Nanobody replacements at the surface of a DUF2093 protein

The surface this nanobody covers is made of strands, loops and part of a helix, with small uncharged residues lying among acidic and basic ones. It belongs to a DUF2093 domain-containing protein from Hyphomicrobiaceae.

Target sequence: MSTADTLLGLKTEARVKYLDSDFQVMAPGDFVRCAVTAKPIAISDLKYWSVDLQEPYLNAEVSARRYKELQEQK

Starting nanobody: QVKLEESGGGLVQAGRSLRLSCAASEHLSSFRFMGWFRQAPGKERESVAVISVYYGSTSYADSVKGRFTISRDNAKKTLYLQMNSLKPEDTAVYYCAAKGYSPDAVWSWGQGTQVTVSS

Modelled complex:
């Protein structure tokens, strides 16, 4: 919880289920954490995720990096 | 069940440094995130520093950026928080926390260690 750091307005971590075209908020909150960078992502800014891994990503660059990593694994 | 045990808290003068430790009951690679949170009297618990364990990427609250550093020692199953240039407003109970990989994962919490910064 980042209540004292109100510059971002991010107080309560949400729990989210990721789907092909949308996501469902399972427990209410203001943000999720990028699986790669650990940075908070406001729910209103959440645009990139993996359904298979149930992972949110900060932006397109992080999402692309994660996808490339998975293609290179055996 | 995951067990997290914090240590290293205490009374320290403003401007000084303190290092907190958190011993985990299992290998740190089992967690997606680990972090330090704090709660001052009458306030809600807030994140201080979080690490993405696999990637090593870190995220800090703005109030501690440049002063606090999260790190870990995988061999010792230990997470650290180096707190430099401490201020009275850093006074709080500090909690170690860890979150697994499951879509349903929630944070597991240590018991907390008190940090008191006097002027």
């Amino acid at each position: 919880m980042s209540t004292a750091d109100t510059l971002l307005g991010l107080k309560t971590e949400a729990r989210v289920k990721y789907l092909d075209s949308d996501f469902q908020v399972m427990a209410p909150g203001d943000f999720v954490r990028c699986a790669v960078t650990a940075k908070p992502i406001a729910i209103s800014d959440l645009k990139y995720w993996s359904v298979d891994l149930q992972e949110p990503y900060l932006n397109a660059e992080v999402s692309a990096r994660r996808y490339k990593e998975l293609q290179e694994q055996k | 069940q995951v067990k997290l045990e914090e240590s290293g808290g205490g009374l320290v003068q403003a401007g000084r440094s303190l290092r907190l430790s958190c011993a985990a009951s299992e290998h740190l690679s089992s967690f997606r995130f680990m972090g330090w949170f704090r709660q001052a009297p009458g306030k809600e618990r807030e994140s201080v520093a979080v690490i993405s364990v696999y990637y090593g990427s870190t995220s800090y609250a703005d109030s501690v950026k440049g002063r606090f550093t999260i790190s870990r020692d995988n061999a010792k199953k230990t997470l650290y928080l180096q707190m430099n240039s401490l201020k009275p407003e850093d006074t709080a109970v500090y909690y170690c926390a860890a979150k697994g990989y499951s879509p349903d994962a929630v944070w597991s919490w240590g018991q907390g260690t008190q940090v008191t910064v006097s002027s």

All structures and binding effects here are computed predictions, not laboratory measurements. Residues are numbered sequentially along each chain, not by an antibody scheme. Every replacement is in the nanobody, and each mutant is made from and compared with the reference, the best design so far.

1. What does Y55->R + S57->K do to the starting design? It brings a large predicted loss. In CDR2, Y55 rests on target V36 and hydrogen-bonds to target R66 and E69, while S57 bonds to the V36 backbone. The mutant cannot be placed reliably, so disruption of these bonds is only an inference.

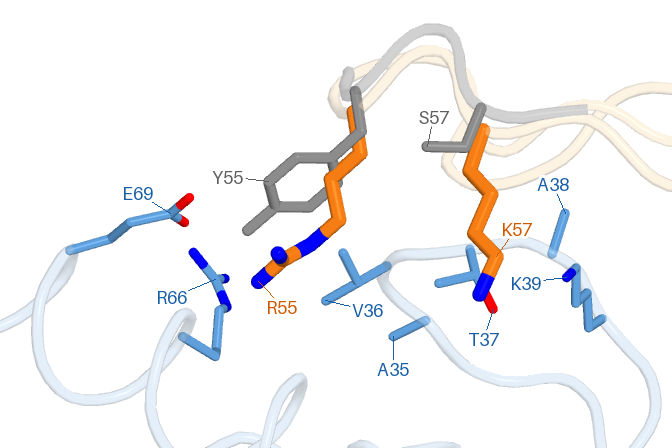
Y55->R + S57->K on the reference pose near target V36, R66 and E69, with old side chains gray, new ones orange and target residues blue. Each close-up shows one of several predicted models, with close polar atoms joined by dashes; the text follows the consensus of the predictions, so the two can differ.

2. How does R32->K + S52->W fare? It is predicted to bind far worse. R32 in CDR1 forms a salt bridge with target E55, and S52 in CDR2 hydrogen-bonds to the backbone of target A35. No dependable pose emerges; lysine keeps the charge, but tryptophan may be too bulky so near the target backbone.

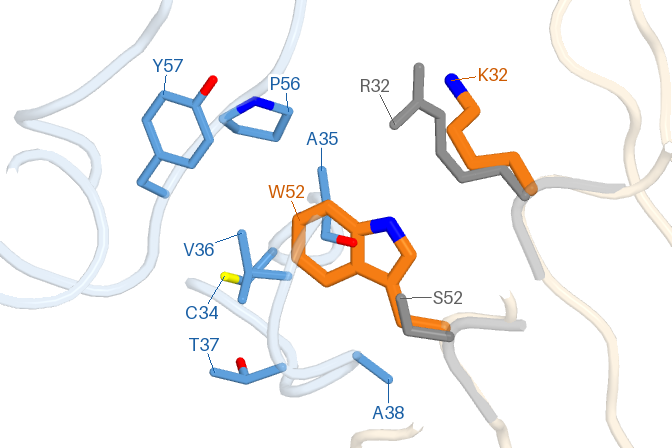
R32->K + S52->W on the reference pose near target A35, V36 and Y57.

3. What follows from S52->D + Y55->W? A large loss is predicted, with no clear binding pose. Aspartate cannot donate a hydrogen bond as serine does, and tryptophan lacks tyrosine's hydroxyl, so either could be responsible.

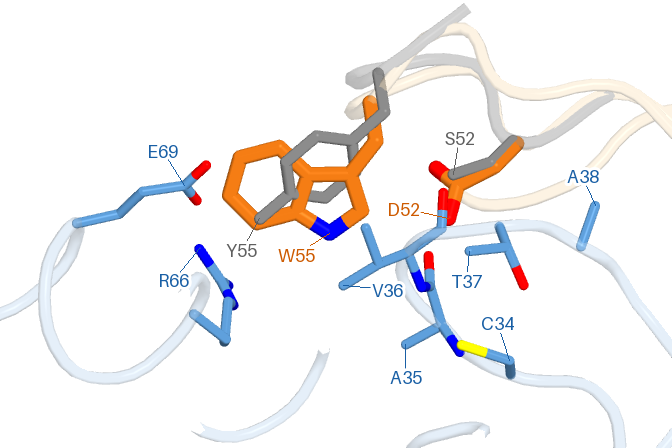
S52->D + Y55->W on the reference pose near target A35, R66 and E69.

4. How does Y55->D + S59->A compare? Predicted binding is much worse. S59 in CDR2 lies against target A38 and K39. The new contacts are uncertain, but aspartate at 55 removes the ring and may repel target E69.

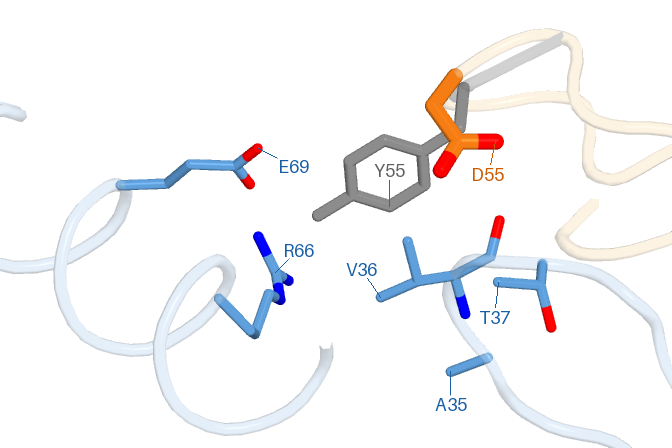
Y55->D on the reference pose near target V36, R66 and E69.

5. What about S52->N + Y55->S? The pair gives a large predicted loss and an unresolved pose. Both side chains can hydrogen-bond, but serine is probably too short to reach target R66 and E69 as tyrosine does.

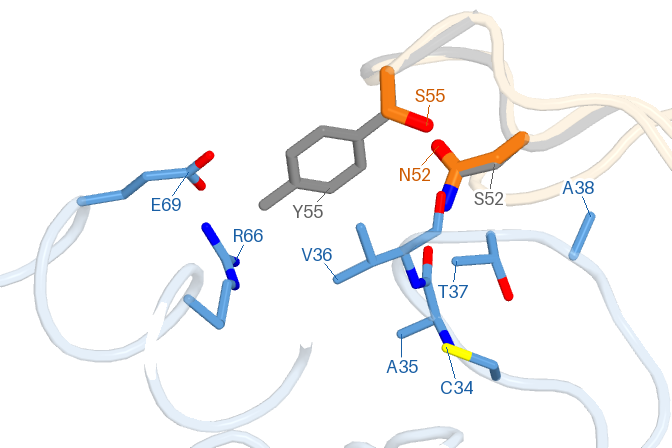
S52->N + Y55->S on the reference pose near target A35, R66 and E69.

6. What is the effect of S59->P + P103->I? The mutant is predicted to bind far worse, with no trustworthy placement. Proline may distort the nanobody backbone beside target A38 and K39, while losing P103, which touches target Q54, may loosen CDR3.

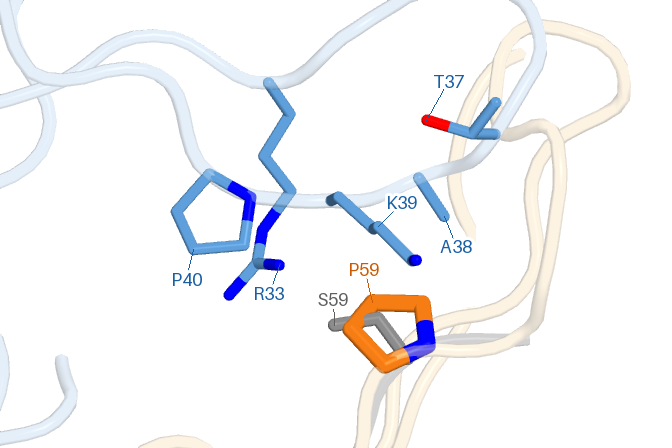
S59->P on the reference pose near target A38 and K39.

7. Where does S57->R + K99->R lead? To a large predicted loss. In the reference, K99 in CDR3 pairs with target E13, and arginine preserves that charge. At 57 it may crowd target V36 and T37, though the pose is too uncertain to tell.

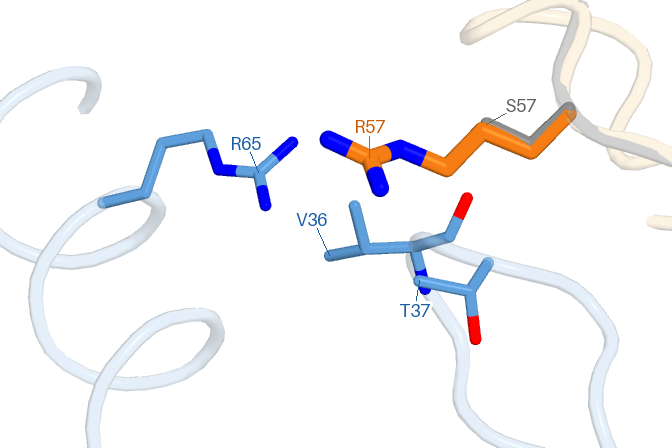
S57->R on the reference pose near target V36, T37 and R65.

8. How does S52->T + D104->L fare? It gives a predicted gain and becomes the reference. Threonine keeps a hydroxyl, now bonded to the backbone of target V36 instead of A35, and with its extra methyl it fits against V36 and A38. In CDR3, leucine gives up a salt bridge to target R15 and only grazes that residue. Elsewhere, nanobody R32 comes near the like-charged target R66, and Y55 stops packing against R66. The closer fit at 52 plausibly outweighs these costs, but neither replacement is tested alone.

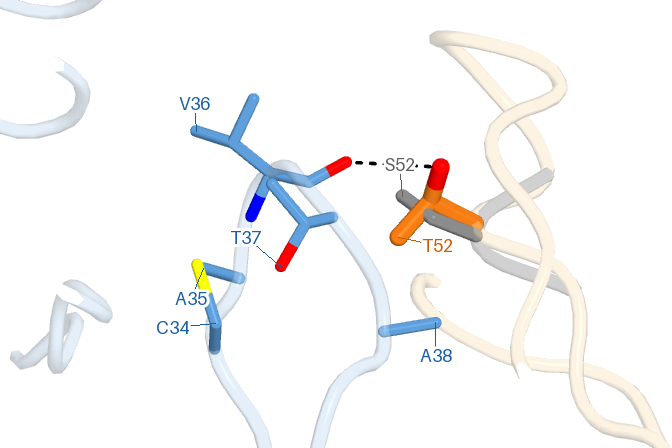
S52->T beside target A35, V36 and A38.

9. What does Y54->H + G100->P do? It is predicted to bind better, and both replacements are kept. Position 54 in CDR2 only brushes the target before and after, and 100 in CDR3 makes no lasting contact. However, P103 now meets target Y18, and L104 settles against target R15 with a backbone hydrogen bond. Proline may stiffen CDR3 in a suitable shape.

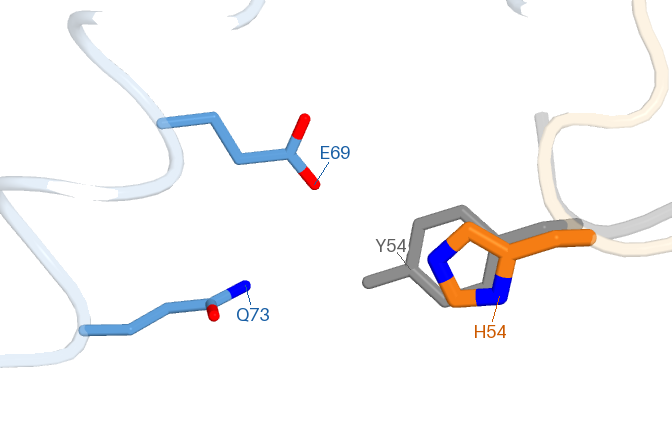
Y54->H beside target E69 and Q73.

10. What comes of H54->K + S102->D? The result is a predicted gain, making this the reference. Where histidine hardly reaches target E69, lysine forms a salt bridge, though it also nears the positive R66. Position 102 has no steady contact either way, so the bridge is the likelier explanation, although an effect of D102 cannot be excluded.

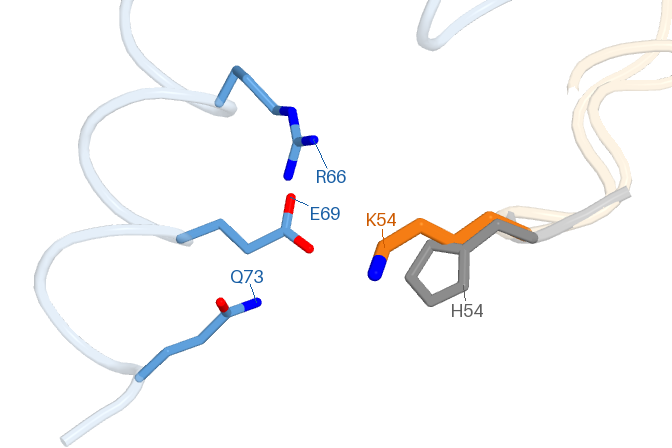
H54->K beside target R66, E69 and Q73.

11. How does Y55->N + L104->Q compare? It is predicted to bind much worse. In the reference, L104 lies against target R15, V16 and M26. The mutant has no reliable pose, but polar amides may be poor substitutes for the packing of leucine and tyrosine.

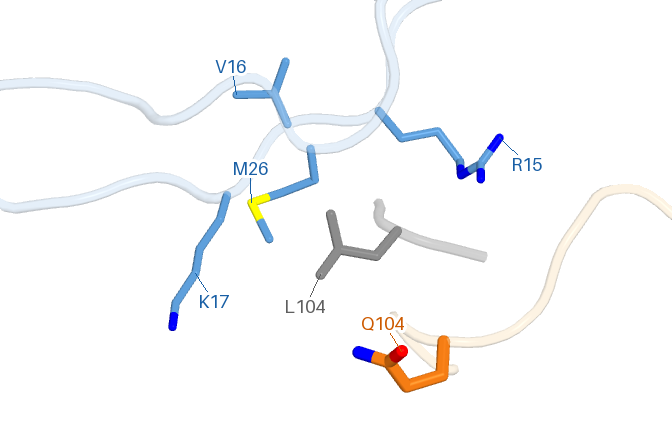
L104->Q on the reference pose near target R15, V16 and M26.

12. What happens with V50->I + Y55->V? A large predicted loss follows, leaving the pose undefined. V50 in CDR2 touches target R33, where isoleucine adds bulk. Valine at 55 cannot supply the side-chain hydrogen bonds to target R66 and E69, a plausible cost.

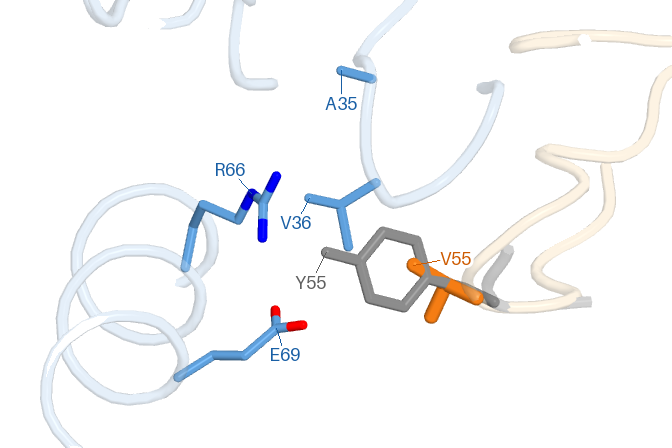
Y55->V on the reference pose near target V36, R66 and E69.

13. And Y55->K + V106->L? Predicted binding is far worse, with no convincing pose. Lysine could pair with target E69, but it lacks the ring and might repel R66. Enlarging V106 in CDR3 may also disturb its fit against target R15.

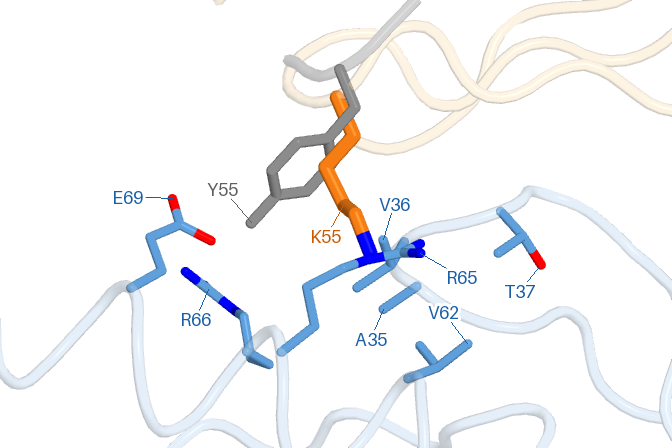
Y55->K on the reference pose near target V36, R66 and E69.

14. What does T52->E + L104->Y bring? A large predicted loss. The new contacts are unknown, but glutamate would put a long, charged side chain against target V36 and A38, and tyrosine may overfill leucine's site.

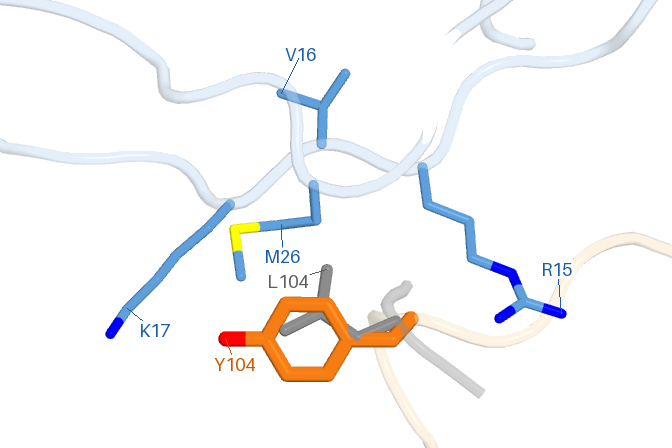
L104->Y beside target R15, V16 and M26.

15. How does T52->H + T58->N turn out? It is predicted to bind far worse. Histidine bonds to the backbone of target A35 instead of V36 and no longer rests on A38, while nanobody F33 loses its packing against target C34 and A35. Position 58 stays marginal, suggesting that the bulkier residue at 52 displaces its neighbours.

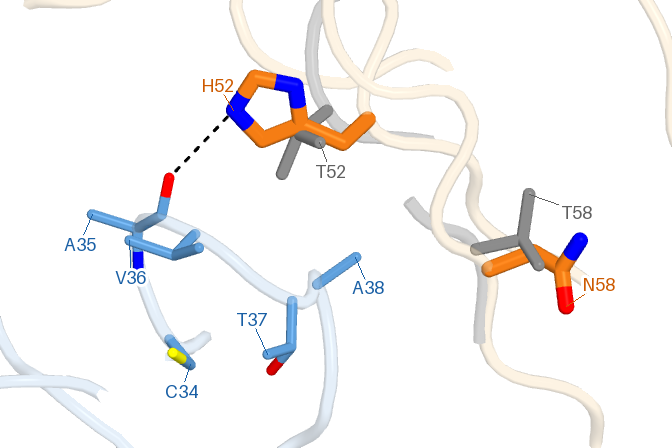
T52->H + T58->N beside target A35, V36 and A38.

16. What is the effect of K99->R + L104->V? The predicted loss is large. K99 by now only skims the target, whereas arginine forms a salt bridge with target E13. Valine keeps the contacts with target R15 and M26 but loses V16. That gap may matter, yet the contacts do not explain so large a change.

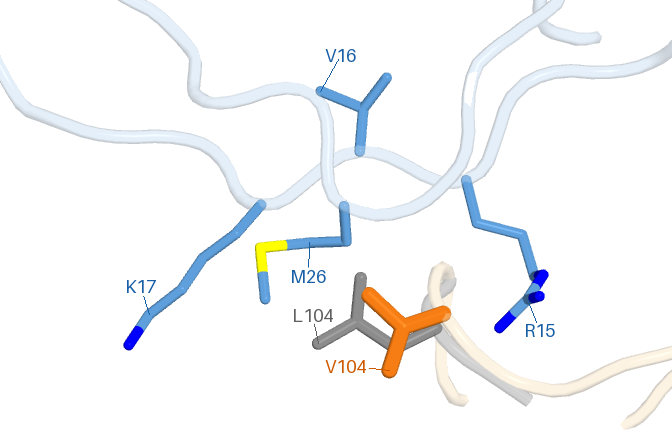
L104->V beside target R15, V16 and M26.

17. Where does K54->E + W107->T lead? This mutant is predicted to bind much worse. Glutamate forfeits the bridge to target E69 and may be repelled by it. In CDR3, threonine loses tryptophan's hydrogen bond and packing with target E13. Nanobody K99 now leans on E13, but T52 loses its hold on target V36, so the damage may be spread across several sites.

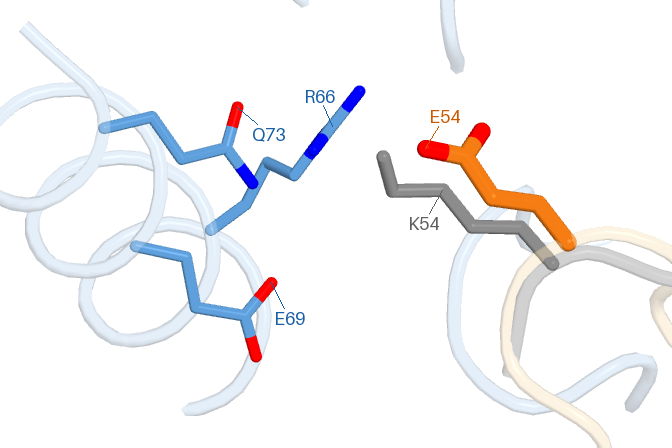
K54->E beside target R66, E69 and Q73.

The best design overall is mutant 10, a large predicted gain over the start, with a confidently modelled interface. It carries S52->T + Y54->K + G100->P + S102->D + D104->L.

Final nanobody: QVKLEESGGGLVQAGRSLRLSCAASEHLSSFRFMGWFRQAPGKERESVAVITVKYGSTSYADSVKGRFTISRDNAKKTLYLQMNSLKPEDTAVYYCAAKPYDPLAVWSWGQGTQVTVSS

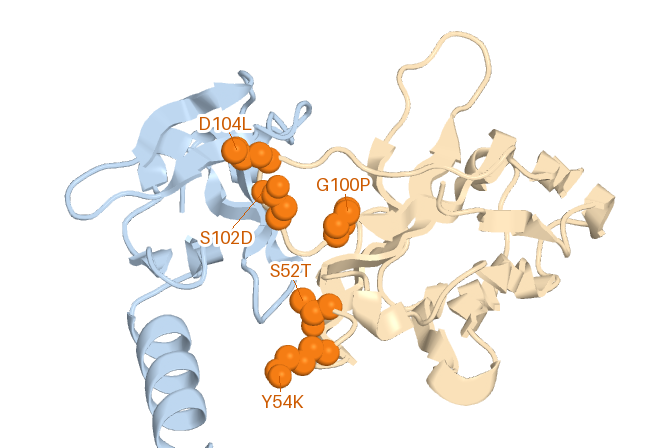
The final complex, with the target pale blue, the nanobody pale orange and side chains that differ from the start as orange spheres.

Because replacements come in pairs, preferences at single positions are inferences. Against the target stretch from A35 to K39, the predictions favor small hydroxyl-bearing side chains: threonine at nanobody position 52 and serine at 57 and 59. Facing the target helix, they favor tyrosine at 55, bonded to R66 and E69, and lysine at 54, paired with E69. In CDR3, they favor leucine at 104 against target R15, V16 and M26, prolines at 100 and 103, valine at 106, and tryptophan at 107 against target E13. Nanobody R32 keeps its bridge to target E55, while F33, S47 and V50 engage target R33.

The predictions argue against bulky or charged residues at 52, long basic ones at 57, an acid at 54, and smaller, polar or aromatic substitutes for L104. Every mutant that replaces Y55 shows a large predicted loss, and an added salt bridge does not by itself ensure a predicted gain.